Student: The target is a bacterial DUF2695 domain-containing protein, or possibly one domain of it, and the binder is a 93-residue minibinder.

Target: MLQEWKKQQKLDFEKSLPMSREYFEGLFDYLDIKLEKGCSHNQKLTIEYLQKYELEEERILSWLRDNGGYCDCEILMNVEEKFY

Starting binder: DEEELEEEFEELLREAARILERARRGGNPEELRALFRQFRVNYRRLFERIRRREDGPRLYERFREQFNEIWRHARPIRRILRREFRREAREED

Here is the predicted structure of the unmutated complex.
Amino acid sequence: MLQEWKKQQKLDFEKSLPMSREYFEGLFDYLDIKLEKGCSHNQKLTIEYLQKYELEEERILSWLRDNGGYCDCEILMNVEEKFY
Amino acid sequence: DEEELEEEFEELLREAARILERARRGGNPEELRALFRQFRVNYRRLFERIRRREDGPRLYERFREQFNEIWRHARPIRRILRREFRREAREED
Repeated sequence: MLQEWKKQQKLDFEKSLPMSREYFEGLFDYLDIKLEKGCSHNQKLTIEYLQKYELEEERILSWLRDNGGYCDCEILMNVEEKFY
Repeated sequence: DEEELEEEFEELLREAARILERARRGGNPEELRALFRQFRVNYRRLFERIRRREDGPRLYERFREQFNEIWRHARPIRRILRREFRREAREED
């Protein structure tokens, strides 16, 4: 019963994603590389990633903020953990 | 209140530095994940306090270098833990 609840919550999370898990994992890798020298405390690098792959910006950026990713480094600190 | 914030930044930096040292010495991955999870909670609480303030944008700029220094310590920890997670995933395949 507890395992089924956890499994269902992971499925619900996957359904809520505004882009594929693969695109999110690519985003996290992109940010990790680009943030070597620090963060500007905005979503600039994330916007660059979304534009590169022609992904929907408004919905995805809003989803990220709703999940604690108000800037590029927060996306790695707060959002990535939800994927693992 | 800025002095209190500065003390919280220093505590967070020390926490990240301790975790990073353990990670580089080959600490237990489960222990490291738990320590880093707690660090993320503390990081998130500080970020939330600043964001809720009317002078939040000024405080972000005021503490920009402290945020960046914390990130420089957290980034290697994240890389170590992410590498371990990916290794485990491949072994399941």

What is the site like?

Tutor: Binder helices 2 and 3 meet a nonpolar patch formed by the target's L35, L76 and M77. Around it lie acidic residues, including D29, D32, E74, E80 and E81, and a loop carrying G38, C39 and H41. All structures here, and all verdicts on whether binding rises, falls or holds, are computed rather than measured.

Student: The first step is F36Y with F47L. Binder F36 rests on target M77, and F47 on C71 and E74. Which way does predicted affinity move?

Tutor: Neither way; it is likely unchanged, so the start remains the running best. Y36 only grazes M77, and L47 keeps E74 but loses C71. These small losses seem tolerable.

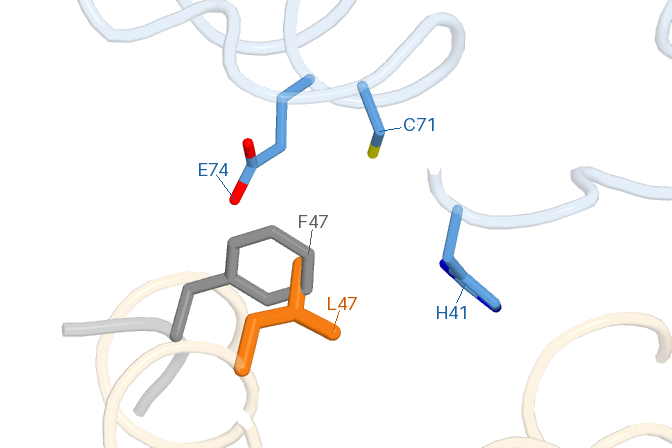
F47L near target H41, C71 and E74, with the old side chain gray, the new one orange and target residues blue. Only one of the repeated predictions is pictured each time, with dashes for its possible hydrogen bonds; the text goes by what most predictions agree on, which may be fewer bonds.

Student: Binder R44 brushes target N78, R51 lies against Y70 and pairs with E74, and R82 forms salt bridges with D29 and E80. How would binding shift with R44H, R51F and R82H?

Tutor: It would likely weaken, so we drop them. No reliable bound arrangement emerges. Removing so much positive charge facing an acidic surface may hurt, but no single replacement can be blamed.

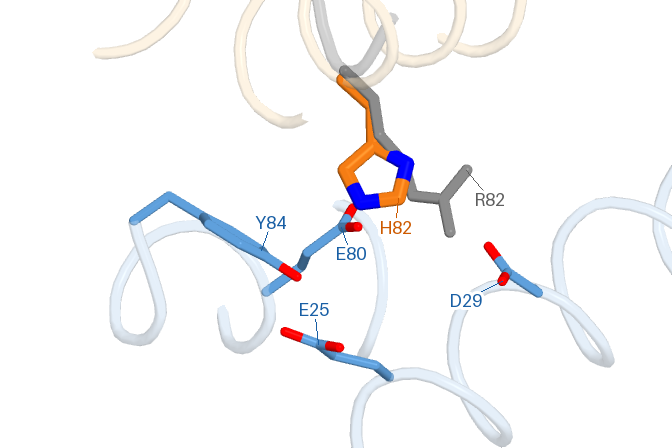
R82H near target E25, D29, E80 and Y84.

Student: Binder Y43 sits on target M77, and R82 pairs with D29 and E80. Do Y43F and R82K improve predicted binding?

Tutor: Yes, and this becomes the running best. F43 stays on M77, while K82 keeps the salt bridges and also meets Y84. That contact could help, as could shedding a hydroxyl beside nonpolar M77.

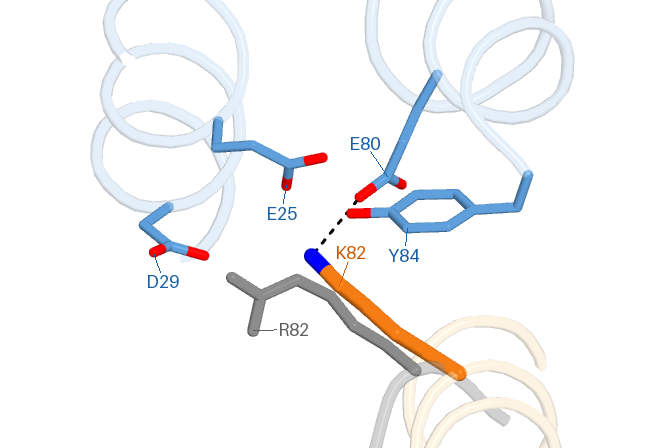
R82K near target E25, D29, E80 and Y84.

Student: Next come F47L, R78E and F85Y. Binder F47 now touches target C73 and E74, R78 pairs with D32 and E80, and F85 leans on Y84. Is this a stronger binder or a weaker one?

Tutor: A weaker one, as modelled, so it is set aside. L47 keeps only E74 and Y85 stays on Y84, but E78 puts negative charge beside E80, which probably repels it. Elsewhere, binder F39 leaves M77, R40 packs less against E81, and K82 loses D29.

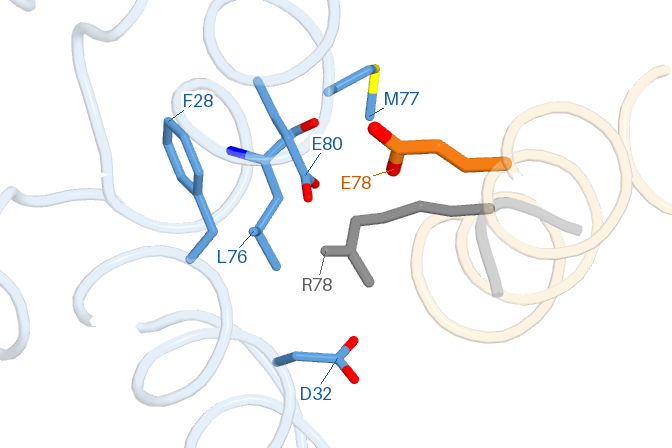
R78E near target F28, D32, L76, M77 and E80.

Student: From those same contacts, would you expect F47L with R78Y to help the binder engage?

Tutor: No, predicted engagement seems unaffected, and the running best stands. L47 again keeps only E74, and R40 packs less against E81. Y78 lies against target L76 and E80 and hydrogen-bonds to E80, which may offset arginine's lost salt bridges. The previous drop therefore points to E78 or Y85.

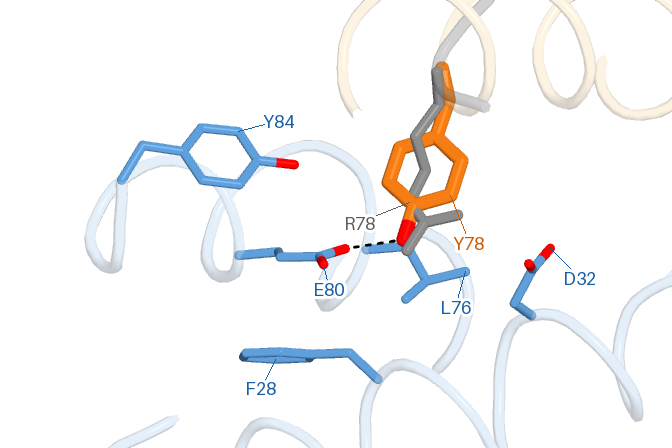
R78Y near target F28, D32, L76, E80 and Y84.

Student: Binder F36 now only grazes target M77. R40 touches M77, bonds to its backbone and pairs with E81, while R78 pairs with D32 and E80. Would F36W, R40K and R78Y make the binder better?

Tutor: Probably, yes, and they enter the running best. W36 settles against M77, K40 keeps the backbone bond and salt bridge, and Y78 again meets L76 and E80. Binder F43 gains C73, F47 trades E74 for H41, and F67 gains C39, though F39 leaves M77 and R75 packs less against D32. Larger rings may cover the nonpolar patch better, but the credit is shared.

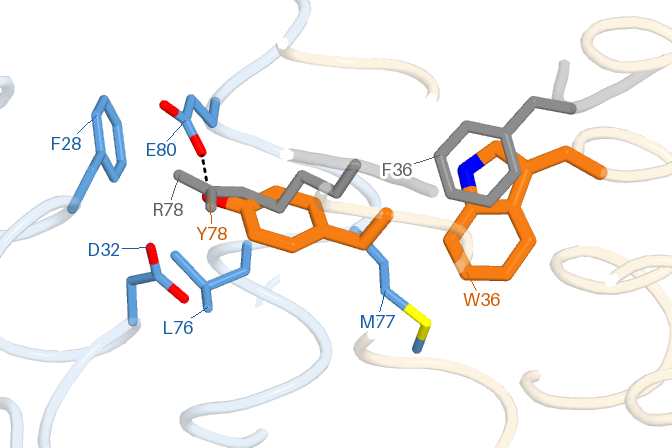
R78Y and F36W near target F28, D32, L76, M77 and E80.

Student: Binder F43 touches target H41, C73 and M77, while R83 has no lasting contact. Predict how F43H with R83E shifts affinity.

Tutor: Upward; affinity likely rises, and both are kept. H43 touches only M77, binder F39 regains M77, and E83 makes no lasting contact either. The contacts don't readily explain this gain.

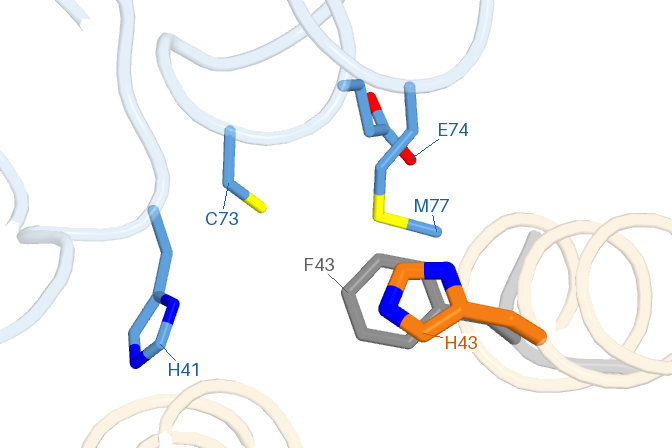
F43H near target H41, C73, E74 and M77.

Student: Binder R79 pairs with target D32, and K82 with D29 and E80. What happens to binding with R79K and K82Q?

Tutor: It would likely weaken, so neither is adopted. K79 keeps D32, but Q82 offers just a hydrogen bond to E80. Binder R86 picks up E80 and Y84, apparently without making up for the charge lost at 82.

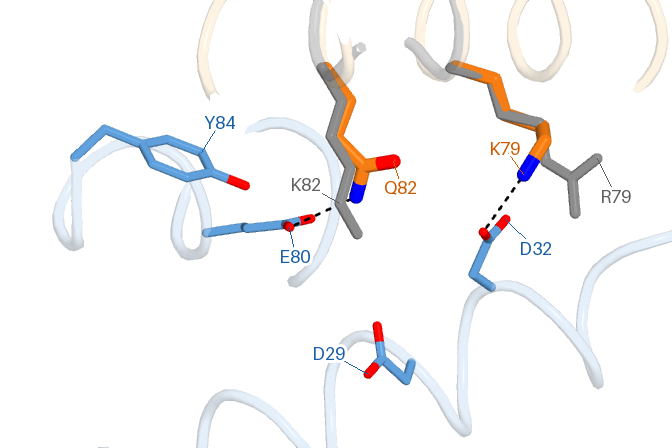
K82Q and R79K near target D29, D32, E80 and Y84.

Student: Binder K40 holds target M77 and pairs with E81, while R64 skims H41. Do K40E and R64E improve binding?

Tutor: No, they are predicted to make it worse, and we leave them out. E40 still touches M77 but loses the backbone bond and sits close to E81, where repulsion is plausible. E64 has no lasting contact.

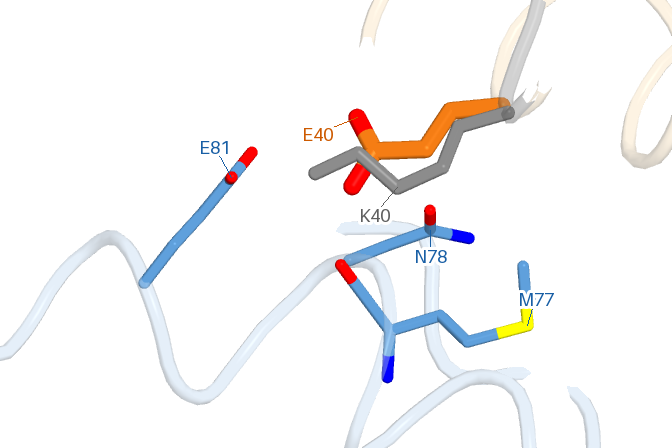
K40E near target M77, N78 and E81.

Student: Binder R79 pairs with target D32, and R86 just reaches D29. Is the R79K and R86K variant stronger or weaker?

Tutor: Neither; it is predicted to bind about equally, so the running best stays. K79 keeps D32, while K86 and binder K82 both lose D29. Lysine seems adequate at 79, which points to K82Q as the cause of the earlier drop.

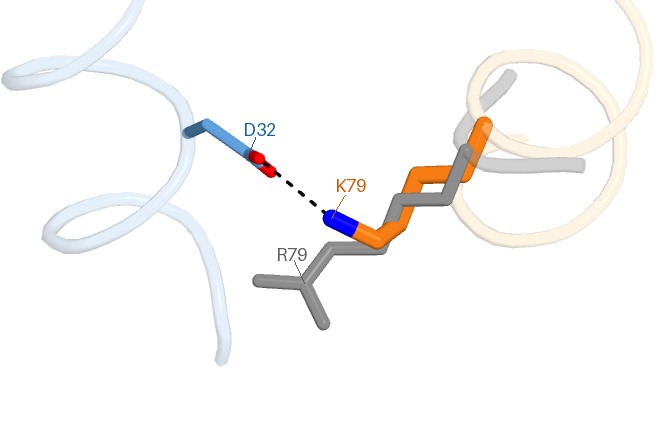
R79K near target D32.

Student: Binder R51 lies against target Y70 and pairs with E74, and R79 still pairs with D32. Should R51E with R79K help engagement?

Tutor: Yes, it should help, and both are carried forward. K79 keeps D32. E51 has no lasting contact, but binder R44 moves onto Y70 and E74, and H43 also reaches E74. That may outweigh F39 leaving M77, N68 losing its bond to C39, and K82 losing D29. Since R79K looked neutral alongside R86K, R51E is the likelier contributor, perhaps by making room for R44.

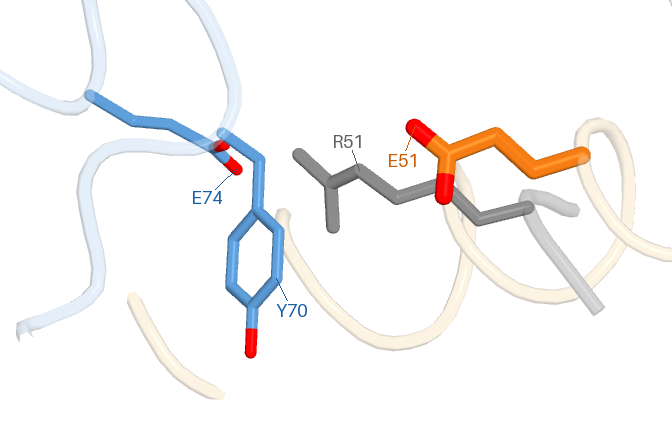
R51E near target Y70 and E74.

Student: Binder F47 and F67 both touch target H41. R75 pairs with D32, bonds to its backbone and rests on E36. Would F47D, F67E and R75I make a better binder?

Tutor: Probably not; it looks far worse and is discarded. The prediction finds no convincing way to dock it. Turning aromatic rings into acids near an acidic site, while removing a grip on D32, could all contribute.

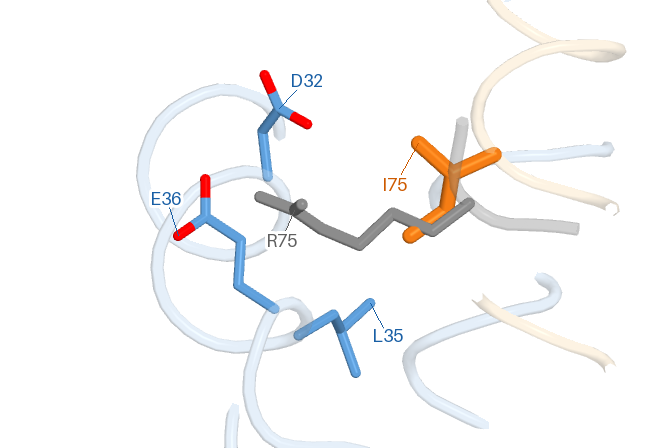
R75I near target D32, L35 and E36.

Student: Binder N68 grazes target G38 and C39, and F85 leans on Y84. W71 bonds to the L35 backbone and nestles among L35, G38, C73, L76 and M77. Where do N68L, W71L and F85W send affinity?

Tutor: Sharply downward in the prediction, so none is kept. L68 skims K37 and G38, W85 touches E81 and Y84, and L71 retains only G38. Binder H43 and Y78 also lose packing, though R75 and R86 gain contacts. The main cause is probably W71L, as leucine can neither fill tryptophan's space nor donate its side-chain hydrogen bond.

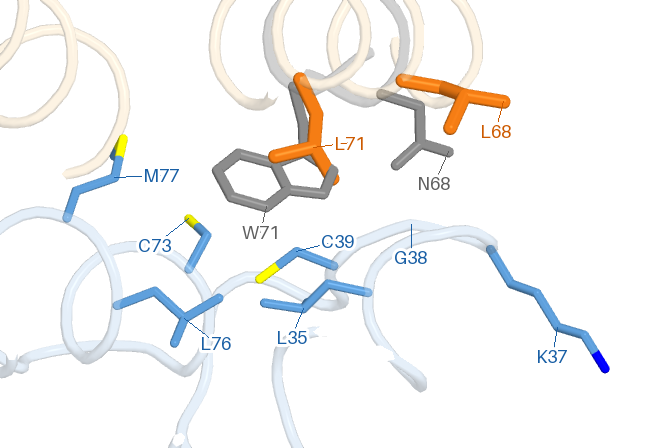
W71L and N68L near target L35, K37, G38, C39, C73, L76 and M77.

Student: Binder K40 holds target M77 and E81, Y78 touches L76 and bonds to E80, and K82 pairs with E80. How would binding respond to K40H, Y78F and K82P?

Tutor: It would likely weaken greatly, so the running best stands. No dependable complex is predicted. Phenylalanine lacks the hydroxyl for E80, both lysine charges go, and proline may distort helix 3; these effects can't be separated.

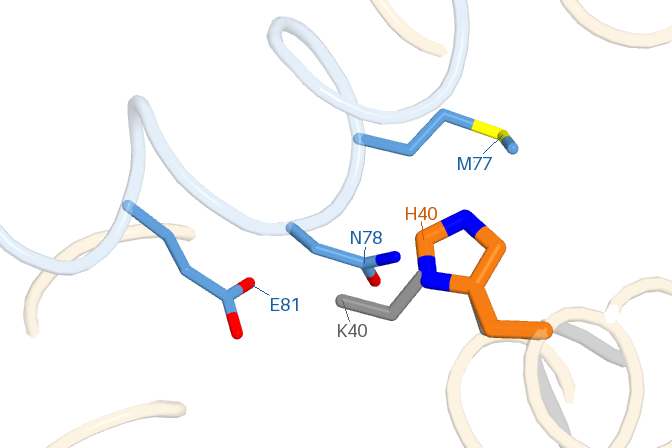
K40H, with the variant laid onto the earlier design's pose, near target M77, N78 and E81.

Student: Binder F47 touches target H41, R75 holds D32 and E36, and F85 meets Y84. Do F47T, R75N and F85I improve binding?

Tutor: No, predicted binding gets worse, and they are dropped. I85 keeps Y84, but T47 loses contact and N75 only brushes D32, L35 and E36. The shorter side chains seem unable to reach well, and new links from binder N68 to C39 and K79 to E36 don't make up for it.

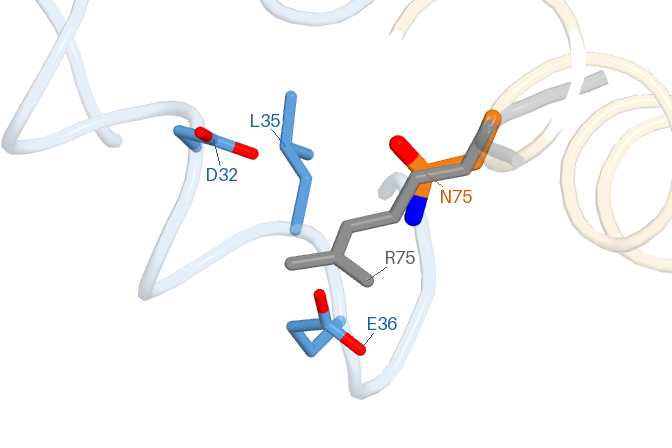
R75N near target D32, L35 and E36.

Student: Binder K40 bonds to the target's M77 backbone and pairs with E81, Y60 touches H41, and R72 has no lasting contact. Do K40Q, Y60K and R72D give a stronger or weaker binder?

Tutor: A stronger one, as computed, and it becomes the running best. Q40 hydrogen-bonds to the M77 backbone and E81, so positive charge seems optional there. K60 touches H41 and bonds to its backbone, while binder N68 gains bonds to H41 and the C39 backbone. D72 stays out of contact. A firmer hold on the loop may explain the gain.

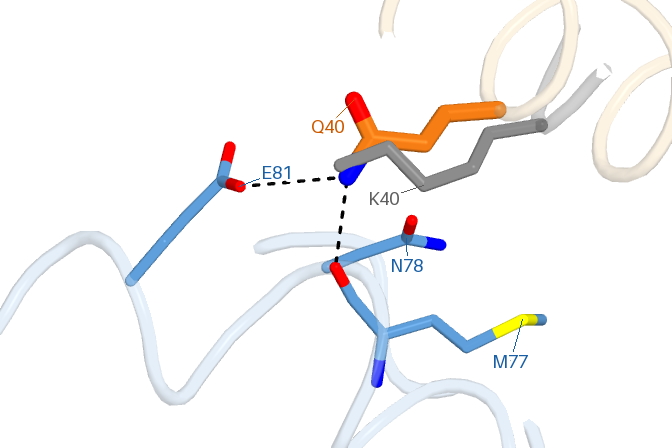
K40Q near target M77, N78 and E81.

Student: Binder R33 has no lasting contact, and F47 now touches target H41 and C71. Would you expect R33Y with F47L to help?

Tutor: No, they should hinder engagement, so they are left out. Y33 makes no lasting contact, and L47 keeps only H41. Binder H43 loses E74, and Q40 loses its bond to E81 while meeting N78. Leucine seemed tolerable earlier, so the ring may matter more in this setting, or R33Y may be responsible.

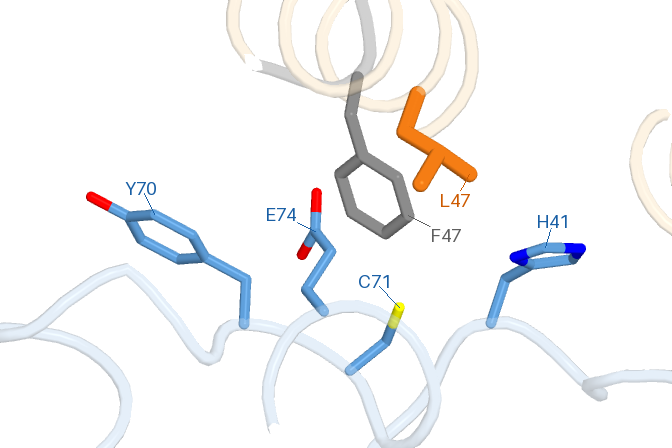
F47L near target H41, Y70, C71 and E74.

Student: Which design is best overall?

Tutor: The one completed by K40Q, Y60K and R72D. It is predicted to bind far better than the start, with a confidently modelled interface. Altogether it carries F36W, R40Q, Y43H, R51E, Y60K, R72D, R78Y, R79K, R82K and R83E.

Its sequence is: DEEELEEEFEELLREAARILERARRGGNPEELRALWRQFQVNHRRLFERIERREDGPRLKERFREQFNEIWDHARPIYKILKEEFRREAREED

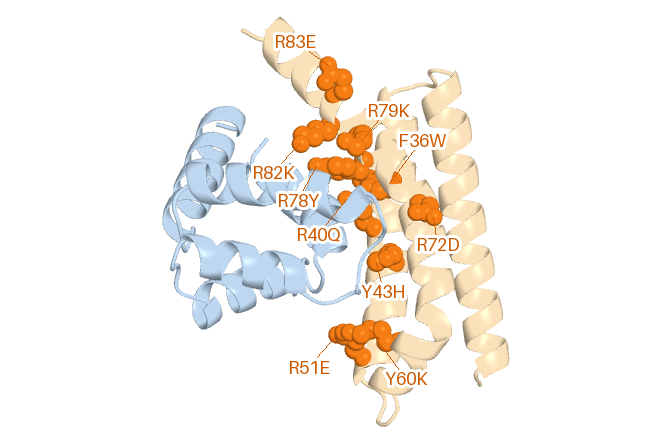
The whole final complex, with the target pale blue, the binder pale orange and side chains that differ from the start as orange spheres.

Student: So what does this target want from a binder?

Tutor: The predictions favor large rings over the nonpolar patch: binder W71 among target L35, L76 and M77, W36 on M77, and Y78 on L76 with its hydroxyl toward E80. Binder F47 and F67 flank target H41, and F85 meets Y84.

For the acidic rim, they favor long positive side chains: R75 and K79 toward D32, K82 toward E80, and R44 toward E74. Hydrogen-bond donors fill out the interface, with Q40 reaching the M77 backbone and E81, H43 reaching E74, and K60 and N68 holding the H41 loop.

They argue against acids at 40 or 78, shrinking W71 or R75, and losing the charge at 82, although each came alongside other replacements. Acids appear acceptable at 51, 72 and 83, where they make no lasting contact with the target.